Side-chain swaps in a nanobody against FlbD

The starting design was a 119-residue nanobody (VHH) modelled against the bacterial flagellar protein FlbD. All structures and binding outcomes described here came from computation, and none was measured.

Target sequence: MVELTRIDGTRFYLNSDLIEVIEANHDTHITLTNGHRYICSEPPEVIVERIAEFRRKSTGFVVRRAS

Starting design: QLQLVESGGGLVQPGGSLRLSCEASGFIARYLYGYWYRQAPGKQRELVAFIDSRGGGYWADSVKGRFTISRDNAKNTVYLQMNSLRPEDTAIYYCVTLTFGRSRFRQYWGKGTPVTVSS

This is the structural model for those sequences.
């Protein structure tokens, strides 16, 4: 799951597993695998980091760096 | 145009080992994240392991100490080494990647590779 902000400032959640494409035009456009499209105010790099943070928390608290 | 090819699944006895491979074919400007999910019959899909863009590995508690995630950047391949396998590890394992190219971030799913651990 990832929490995002619509252009009007309201919040919403997307299932990040369903995201197919994230691209910036002047706002950020997210296309899901079912073809639905969403527009949000967060830049793509912020969205990618939120997805990664959620996934790190979902794999527990054990952190190991690969050499 | 990018494709993920999973391999390495199969039937194995408890205590055995398997190495899953997830090879990305096609153009990738930057490989960002790789991860493995699994889904057992009648259960929800669960995230098993995650490797970030800098090679940092993360694991679910259920597989800690038994599974290792790694990446070969030259081959655009993510591996899941599964040791000390148990019957509860039986599932379809899916590889997922997040990549950057052509000014877009794209997330790709593999087709899944079945793993059966049975005595």
């Amino acid at each position: 799951m990832v929490e995002l902000t619509r252009i009007d400032g309201t919040r919403f959640y997307l299932n990040s597993d369903l995201i197919e494409v994230i691209e910036a035009n002047h706002d950020t456009h997210i296309t899901l695998t079912n073809g639905h499209r969403y527009i949000c105010s967060e830049p793509p790099e912020v969205i990618v980091e939120r997805i990664a943070e959620f996934r790190r928390k979902s794999t527990g608290f054990v952190v190991r760096r690969a050499s | 145009q990018l494709q993920l090819v999973e391999s390495g699944g199969g039937l194995v006895q408890p205590g055995g080992s398997l190495r899953l491979s997830c090879e990305a074919s096609g153009f990738i400007a930057r490989y960002l994240y790789g991860y493995w999910y699994r889904q057992a019959p009648g259960k929800q899909r669960e995230l098993v392991a995650f490797i970030d863009s800098r090679g940092g590995g993360y694991w679910a508690d259920s597989v800690k100490g038994r599974f290792t995630i790694s990446r070969d950047n030259a081959k655009n391949t993510v591996y899941l080494q599964m040791n000390s396998l148990r019957p509860e590890d039986t599932a379809i394992y899916y590889c997922v990647t997040l990549t950057f190219g052509r000014s877009r971030f794209r997330q790709y799913w593999g087709k899944g590779t079945p793993v059966t651990v049975s005595s």

Residues are numbered sequentially along each chain, not by an antibody scheme, and swapped positions always belong to the binder.

The binder's CDR3 lay along a target strand, with F105 and Q107 pairing backbone to backbone with target I22 and E20, and R104 forming a salt bridge to target E23. Binder Y33, Y35, L47, F50, Y58 and L98 covered a helical face made of target V48, A52, R55, R56 and T59. The framework's Y37 and W109 met target D17. Each variant was compared with the incumbent, meaning the best design up to that point.

1. The first variant swapped W to Y at position 59 and Q to N at position 107. W59 had grazed target T59, G60 and R64, while Q107 had hydrogen-bonded to target R55 and the backbone of S16, D17, I19 and E20. The pair was predicted to bind worse, and no reliable pose emerged. The shorter asparagine may have fallen short of glutamine's partners.

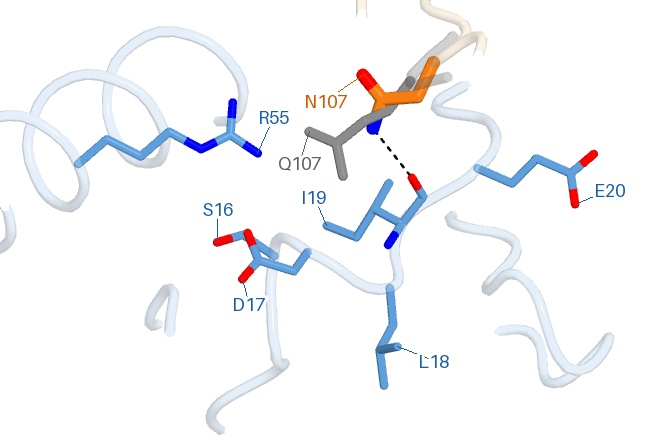
Q to N at position 107, with the old side chain gray, the new one orange, and target S16, D17, I19, E20 and R55 blue. The close-ups each come from a single predicted structure, whose polar contacts are dashed; the text goes by what most predictions agree on, which may be fewer bonds.

2. F to Y at position 105 came with Q to R at position 107. F105 had rested against target P44 and V48, and Q107 had bonded to the target backbone around I19. Together they were predicted to be deleterious. The binder could not be placed confidently, and this comparison did not separate the swaps.

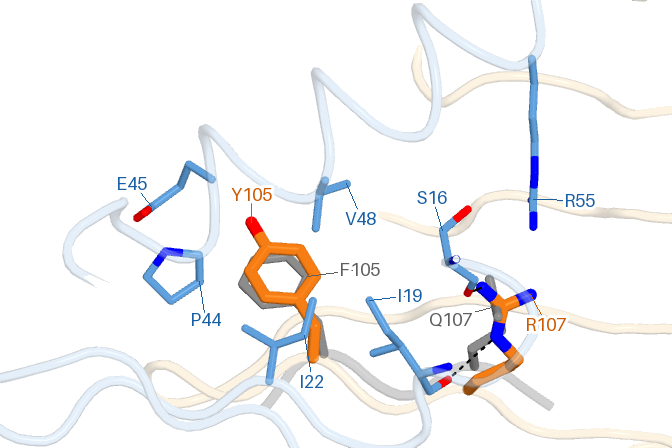
Q to R at position 107 and F to Y at position 105, with target I19, I22, P44, V48 and R55.

3. This variant combined Y to D at position 33 with W to Y at position 59. Y33 had covered target V48 and A52, whereas W59 had only brushed the target. Predicted binding was worse, with no dependable pose. Replacing a ring with a charge beside a nonpolar patch was a plausible cost.

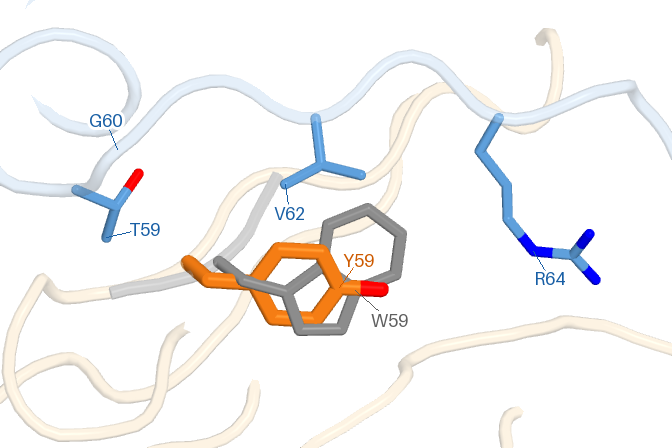
W to Y at position 59, beside target T59, G60, V62 and R64.

4. CDR2 received G to I at position 55, G to D at position 57 and W to Q at position 59. The glycines had lightly touched target R65 and V63, respectively, and W59 had skimmed target T59, G60 and R64. The variant was predicted to bind far worse, and its placement was uncertain. Such faint contacts hardly explained the drop, though the loop may have needed glycine's backbone freedom.

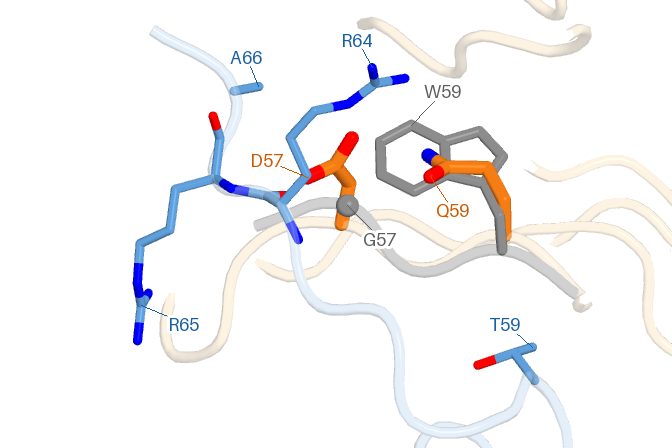
W to Q at position 59 and G to D at position 57, overlaid on the earlier pose near target T59, R64 and R65.

5. Q to R at position 107 was made alone, replacing the amide that had bonded to the target backbone and target R55. The swap was predicted to be deleterious. No trustworthy pose resulted, but arginine probably suited this site poorly because it brought a long, positive side chain close to another arginine.

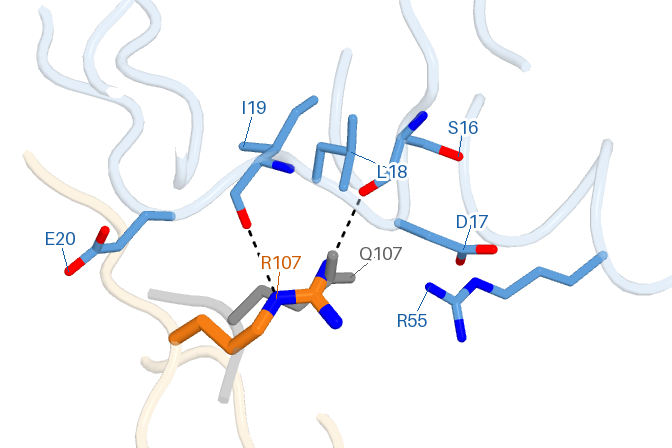
Q to R at position 107, among target S16 through E20 and R55.

6. G to Y at position 55 was paired with Y to W at position 58. G55 had just reached target R65, and Y58 had leaned on target R56. Binding was predicted to be much worse. Both swaps added bulk to CDR2, but without a settled pose, crowding remained a guess.

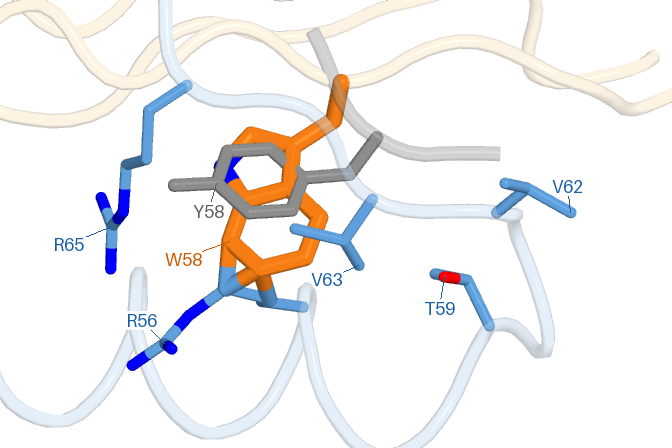
Y to W at position 58, near target R56, T59, V62 and V63.

7. The swaps were G to Y at position 55, W to D at position 59 and Q to Y at position 107. G55 and W59 had made glancing contacts, while Q107 had held the target backbone and target R55. The combination was predicted to be neutral, and the incumbent stayed. Y55 lay against target R56, D59 made a backbone hydrogen bond with target G60, and Y107 packed against target I19 and E20 while keeping the strand pairing. Binder R54 gained a salt bridge to target E49, but binder W109 lost target D17. Gains and losses may have cancelled.

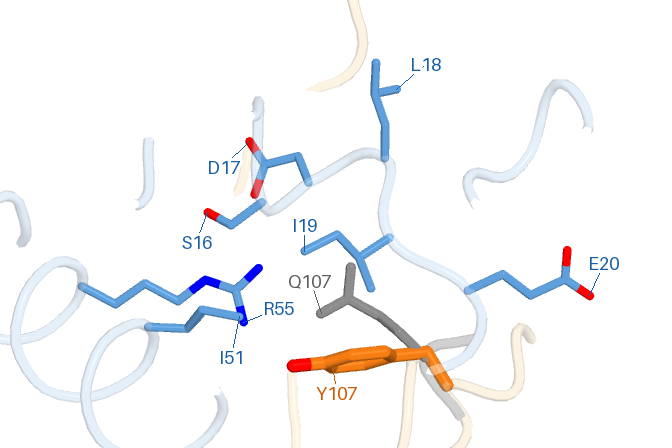
Q to Y at position 107, with target D17, I19, E20, I51 and R55.

8. Y to I at position 58 accompanied R to H at position 106. The old residues had packed against target R56 and V21, respectively. This was predicted to be strongly deleterious, and the complex was poorly defined. Losing an aromatic face against arginine could have mattered, although neither swap was tested alone.

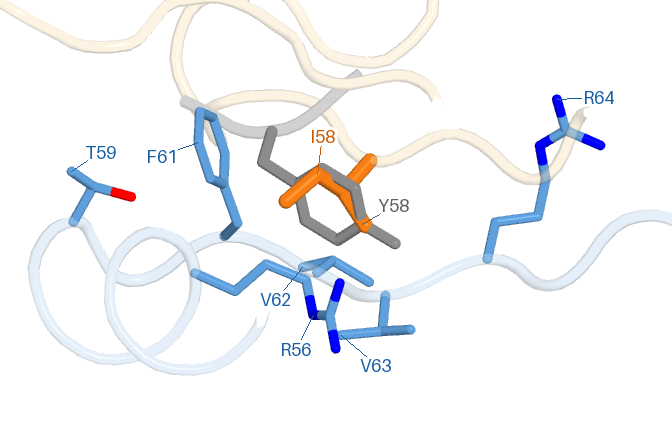
Y to I at position 58, near target R56, T59, F61 and V62.

9. Y to F at position 33 joined Q to R at position 107, altering the ring over target V48 and A52 and the amide beside target R55. The variant was predicted to bind worse and gave no reliable pose. The arginine swap had been deleterious alone, so little could be inferred about tyrosine's hydroxyl.

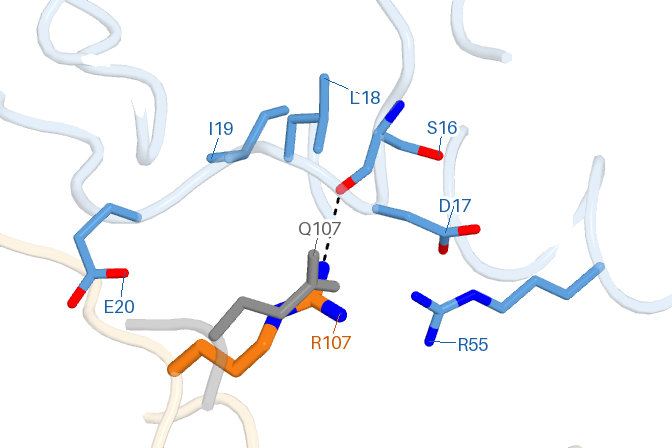
Q to R at position 107, beside target S16, D17, I19, E20 and R55.

10. W to Y at position 59 was made alone, where tryptophan had grazed target T59, G60 and R64. It was predicted to be beneficial, and this variant became the incumbent. Y59 formed a backbone-to-backbone hydrogen bond with target G60, perhaps because the smaller ring let the chains settle closer. In hindsight, the losses in variants 1 and 3 probably came from their swaps at positions 107 and 33.

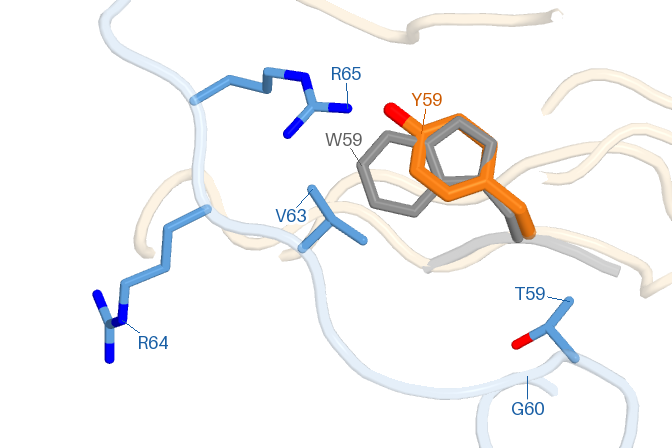
W to Y at position 59, with target T59, G60, V63 and R64.

11. This variant carried Y to W at position 59, L to D at position 98 and R to L at position 106. Y59 had bonded to target G60, L98 had sat against target V48, and R106 had brushed target E20 and V21. Predicted binding was far worse, with no clear placement. Burying aspartate against valine was a likely penalty, though it was not isolated.

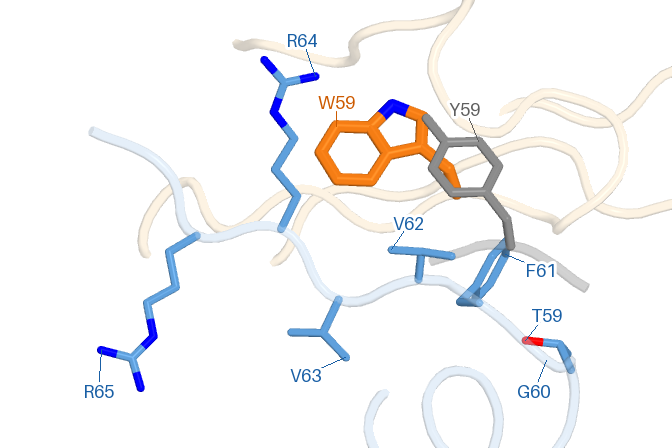
Y to W at position 59, alongside target T59 through R65.

12. Y to N at position 33 replaced a residue that, in the incumbent, had covered target V48 and A52 and hydrogen-bonded to target E49. The swap was predicted to be strongly deleterious. The pose was unresolved, but a small amide presumably could neither cover that nonpolar patch nor match tyrosine's reach.

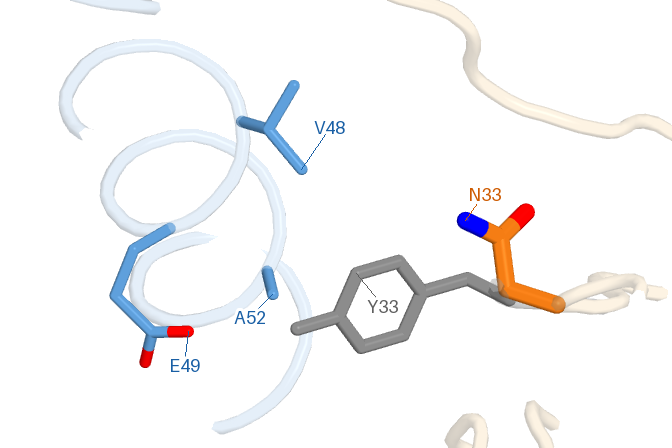
Y to N at position 33, overlaid on the earlier pose with target V48, E49 and A52.

13. Y to Q at position 35, G to L at position 56 and L to W at position 98 came together. Y35 had packed against and hydrogen-bonded to target R55, G56 had grazed target V63, and L98 had met target V48. The variant was predicted to bind much worse, and no convincing pose emerged. Disturbed packing over the helix was possible, but no individual swap could be blamed.

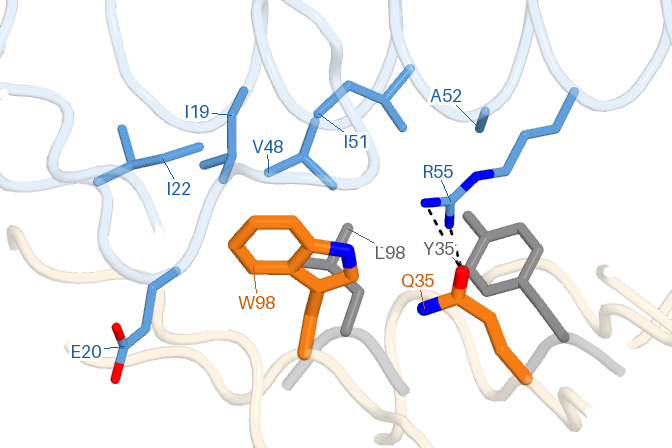
L to W at position 98 and Y to Q at position 35, with target I22, V48, I51, A52 and R55.

14. Y to L at position 59 was combined with Q to R at position 107. The old residues had paired with the backbone of target G60 and E20, respectively. The result was predicted to be strongly deleterious, and its geometry was uncertain. The drop exceeded that for arginine alone, hinting at a cost from leucine, although the incumbents differed.

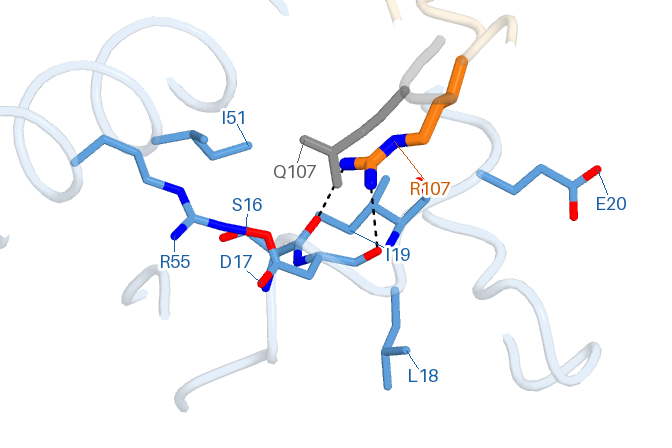
Q to R at position 107, near target S16 through E20, I51 and R55.

15. The swaps were F to Q at position 50, Y to W at position 59 and F to Y at position 105. F50 had rested on target A52 and R56, Y59 had bonded to target G60, and F105 had covered target P44, E45 and V48. The variant was predicted to bind better, and all three swaps passed into the incumbent. Q50 hydrogen-bonded to target R56 and the backbone of A52 while still packing against R56. Y105 kept phenylalanine's contacts, adding packing against target I22 and a hydrogen bond to target E45. W59 traded the backbone bond for packing against target R64. The new polar contacts plausibly outweighed the reversal at position 59, though their shares were unknown.

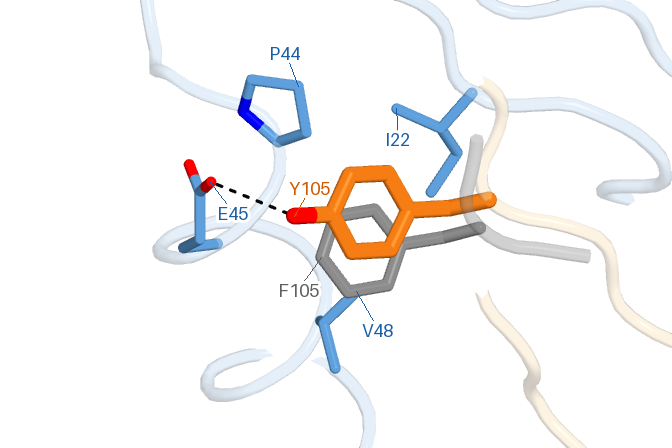
F to Y at position 105, with target I22, P44, E45 and V48.

16. Y to N at position 33, Q to F at position 50 and Q to R at position 107 were combined. The old residues' hydrogen-bond partners had included target E49, R56 and R55, respectively. Binding was predicted to be far worse, with no credible pose. That fitted the isolated swaps at positions 33 and 107 and left the effect at position 50 unclear.

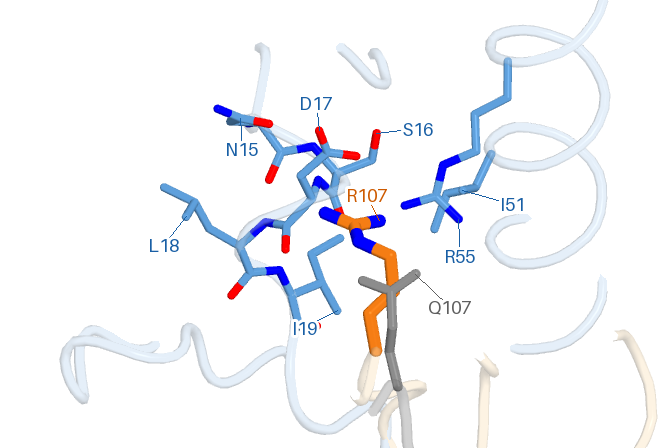
Q to R at position 107, overlaid on the earlier pose near target N15 through I19 and R55.

17. G to E at position 56 came with S to R at position 103. G56 had lacked a steady target contact, and S103 had only skimmed target E23. The pair was predicted to be beneficial, and both swaps entered the incumbent. E56 lightly touched target R64 and R65, while R103 grazed target E23. These contacts explained little, but each new charge lay near an opposite one, suggesting longer-range attraction.

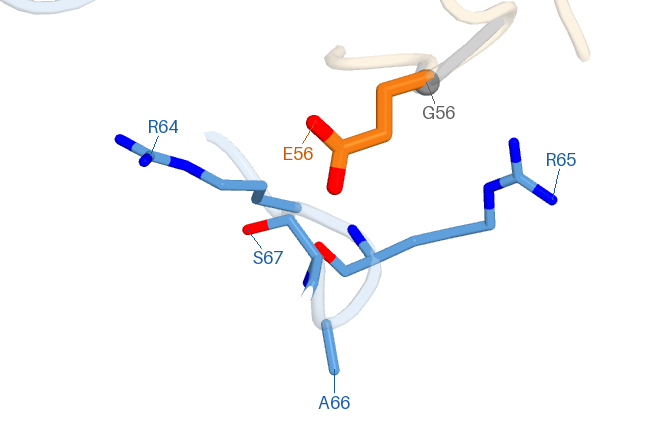
G to E at position 56, near target R64, R65, A66 and S67.

18. This variant swapped Q to L at position 50, G to N at position 57 and R to E at position 103. Q50 had bonded to target A52 and R56, G57 had brushed target V63 through R65, and R103 had grazed target E23. It was predicted to bind worse. L50 packed against target R56 and F61 without hydrogen bonds, while N57 and E103 made faint contact with target R64 and E23, respectively. Lost bonds and repulsion between glutamates may both have contributed.

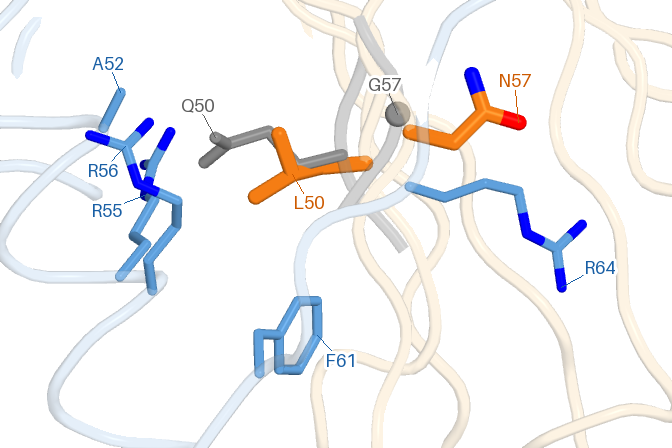
Q to L at position 50 and G to N at position 57, with target A52, R56, F61 and R64.

The best design overall was variant 17: QLQLVESGGGLVQPGGSLRLSCEASGFIARYLYGYWYRQAPGKQRELVAQIDSRGEGYWADSVKGRFTISRDNAKNTVYLQMNSLRPEDTAIYYCVTLTFGRRRYRQYWGKGTPVTVSS

It differed from the start by F to Q at position 50, G to E at position 56, S to R at position 103 and F to Y at position 105, with position 59 back at tryptophan. It was predicted to bind far better than the start, and its modelled interface carried moderate confidence.

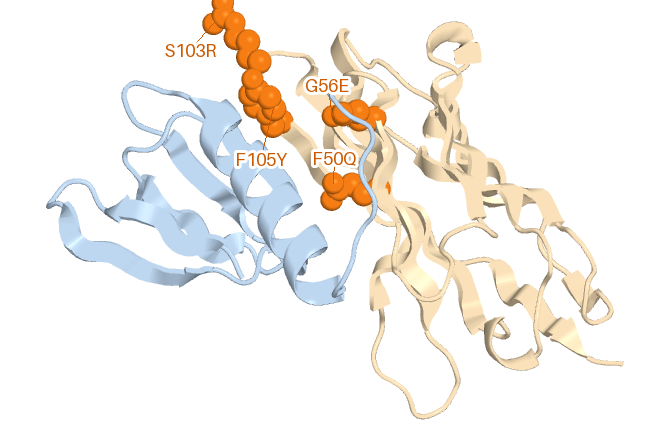
The whole final complex, with the target pale blue, the binder pale orange and side chains that differ from the start as orange spheres.

The predictions favored a binder that paired its CDR3 backbone with the target strand at E20 and I22 while covering the neighboring helix. Binder Y33, L98 and Y105 supplied nonpolar surface around target V48, with the tyrosine hydroxyls reaching nearby glutamates. Glutamine suited binder positions 107 and 50, where a neutral amide could bond to both target backbone and a target arginine. Binder Y35, Y37 and L47 surrounded target R55, binder Y58 lay against target R56, and the framework's R45 and W109 held target D17.

At the edges, the predictions favored complementary charge, with glutamate at binder position 56 near target R64 and R65, and arginines at binder positions 103 and 104 near target E23. The retained swaps all arrived in groups, so their individual worth remained uncertain, and position 59 accommodated tyrosine or tryptophan depending on context. The clearest things to avoid were arginine at position 107 and a small polar residue at position 33. More tentatively, the predictions disfavored replacing binder Y58 or putting charge or extra bulk at position 98.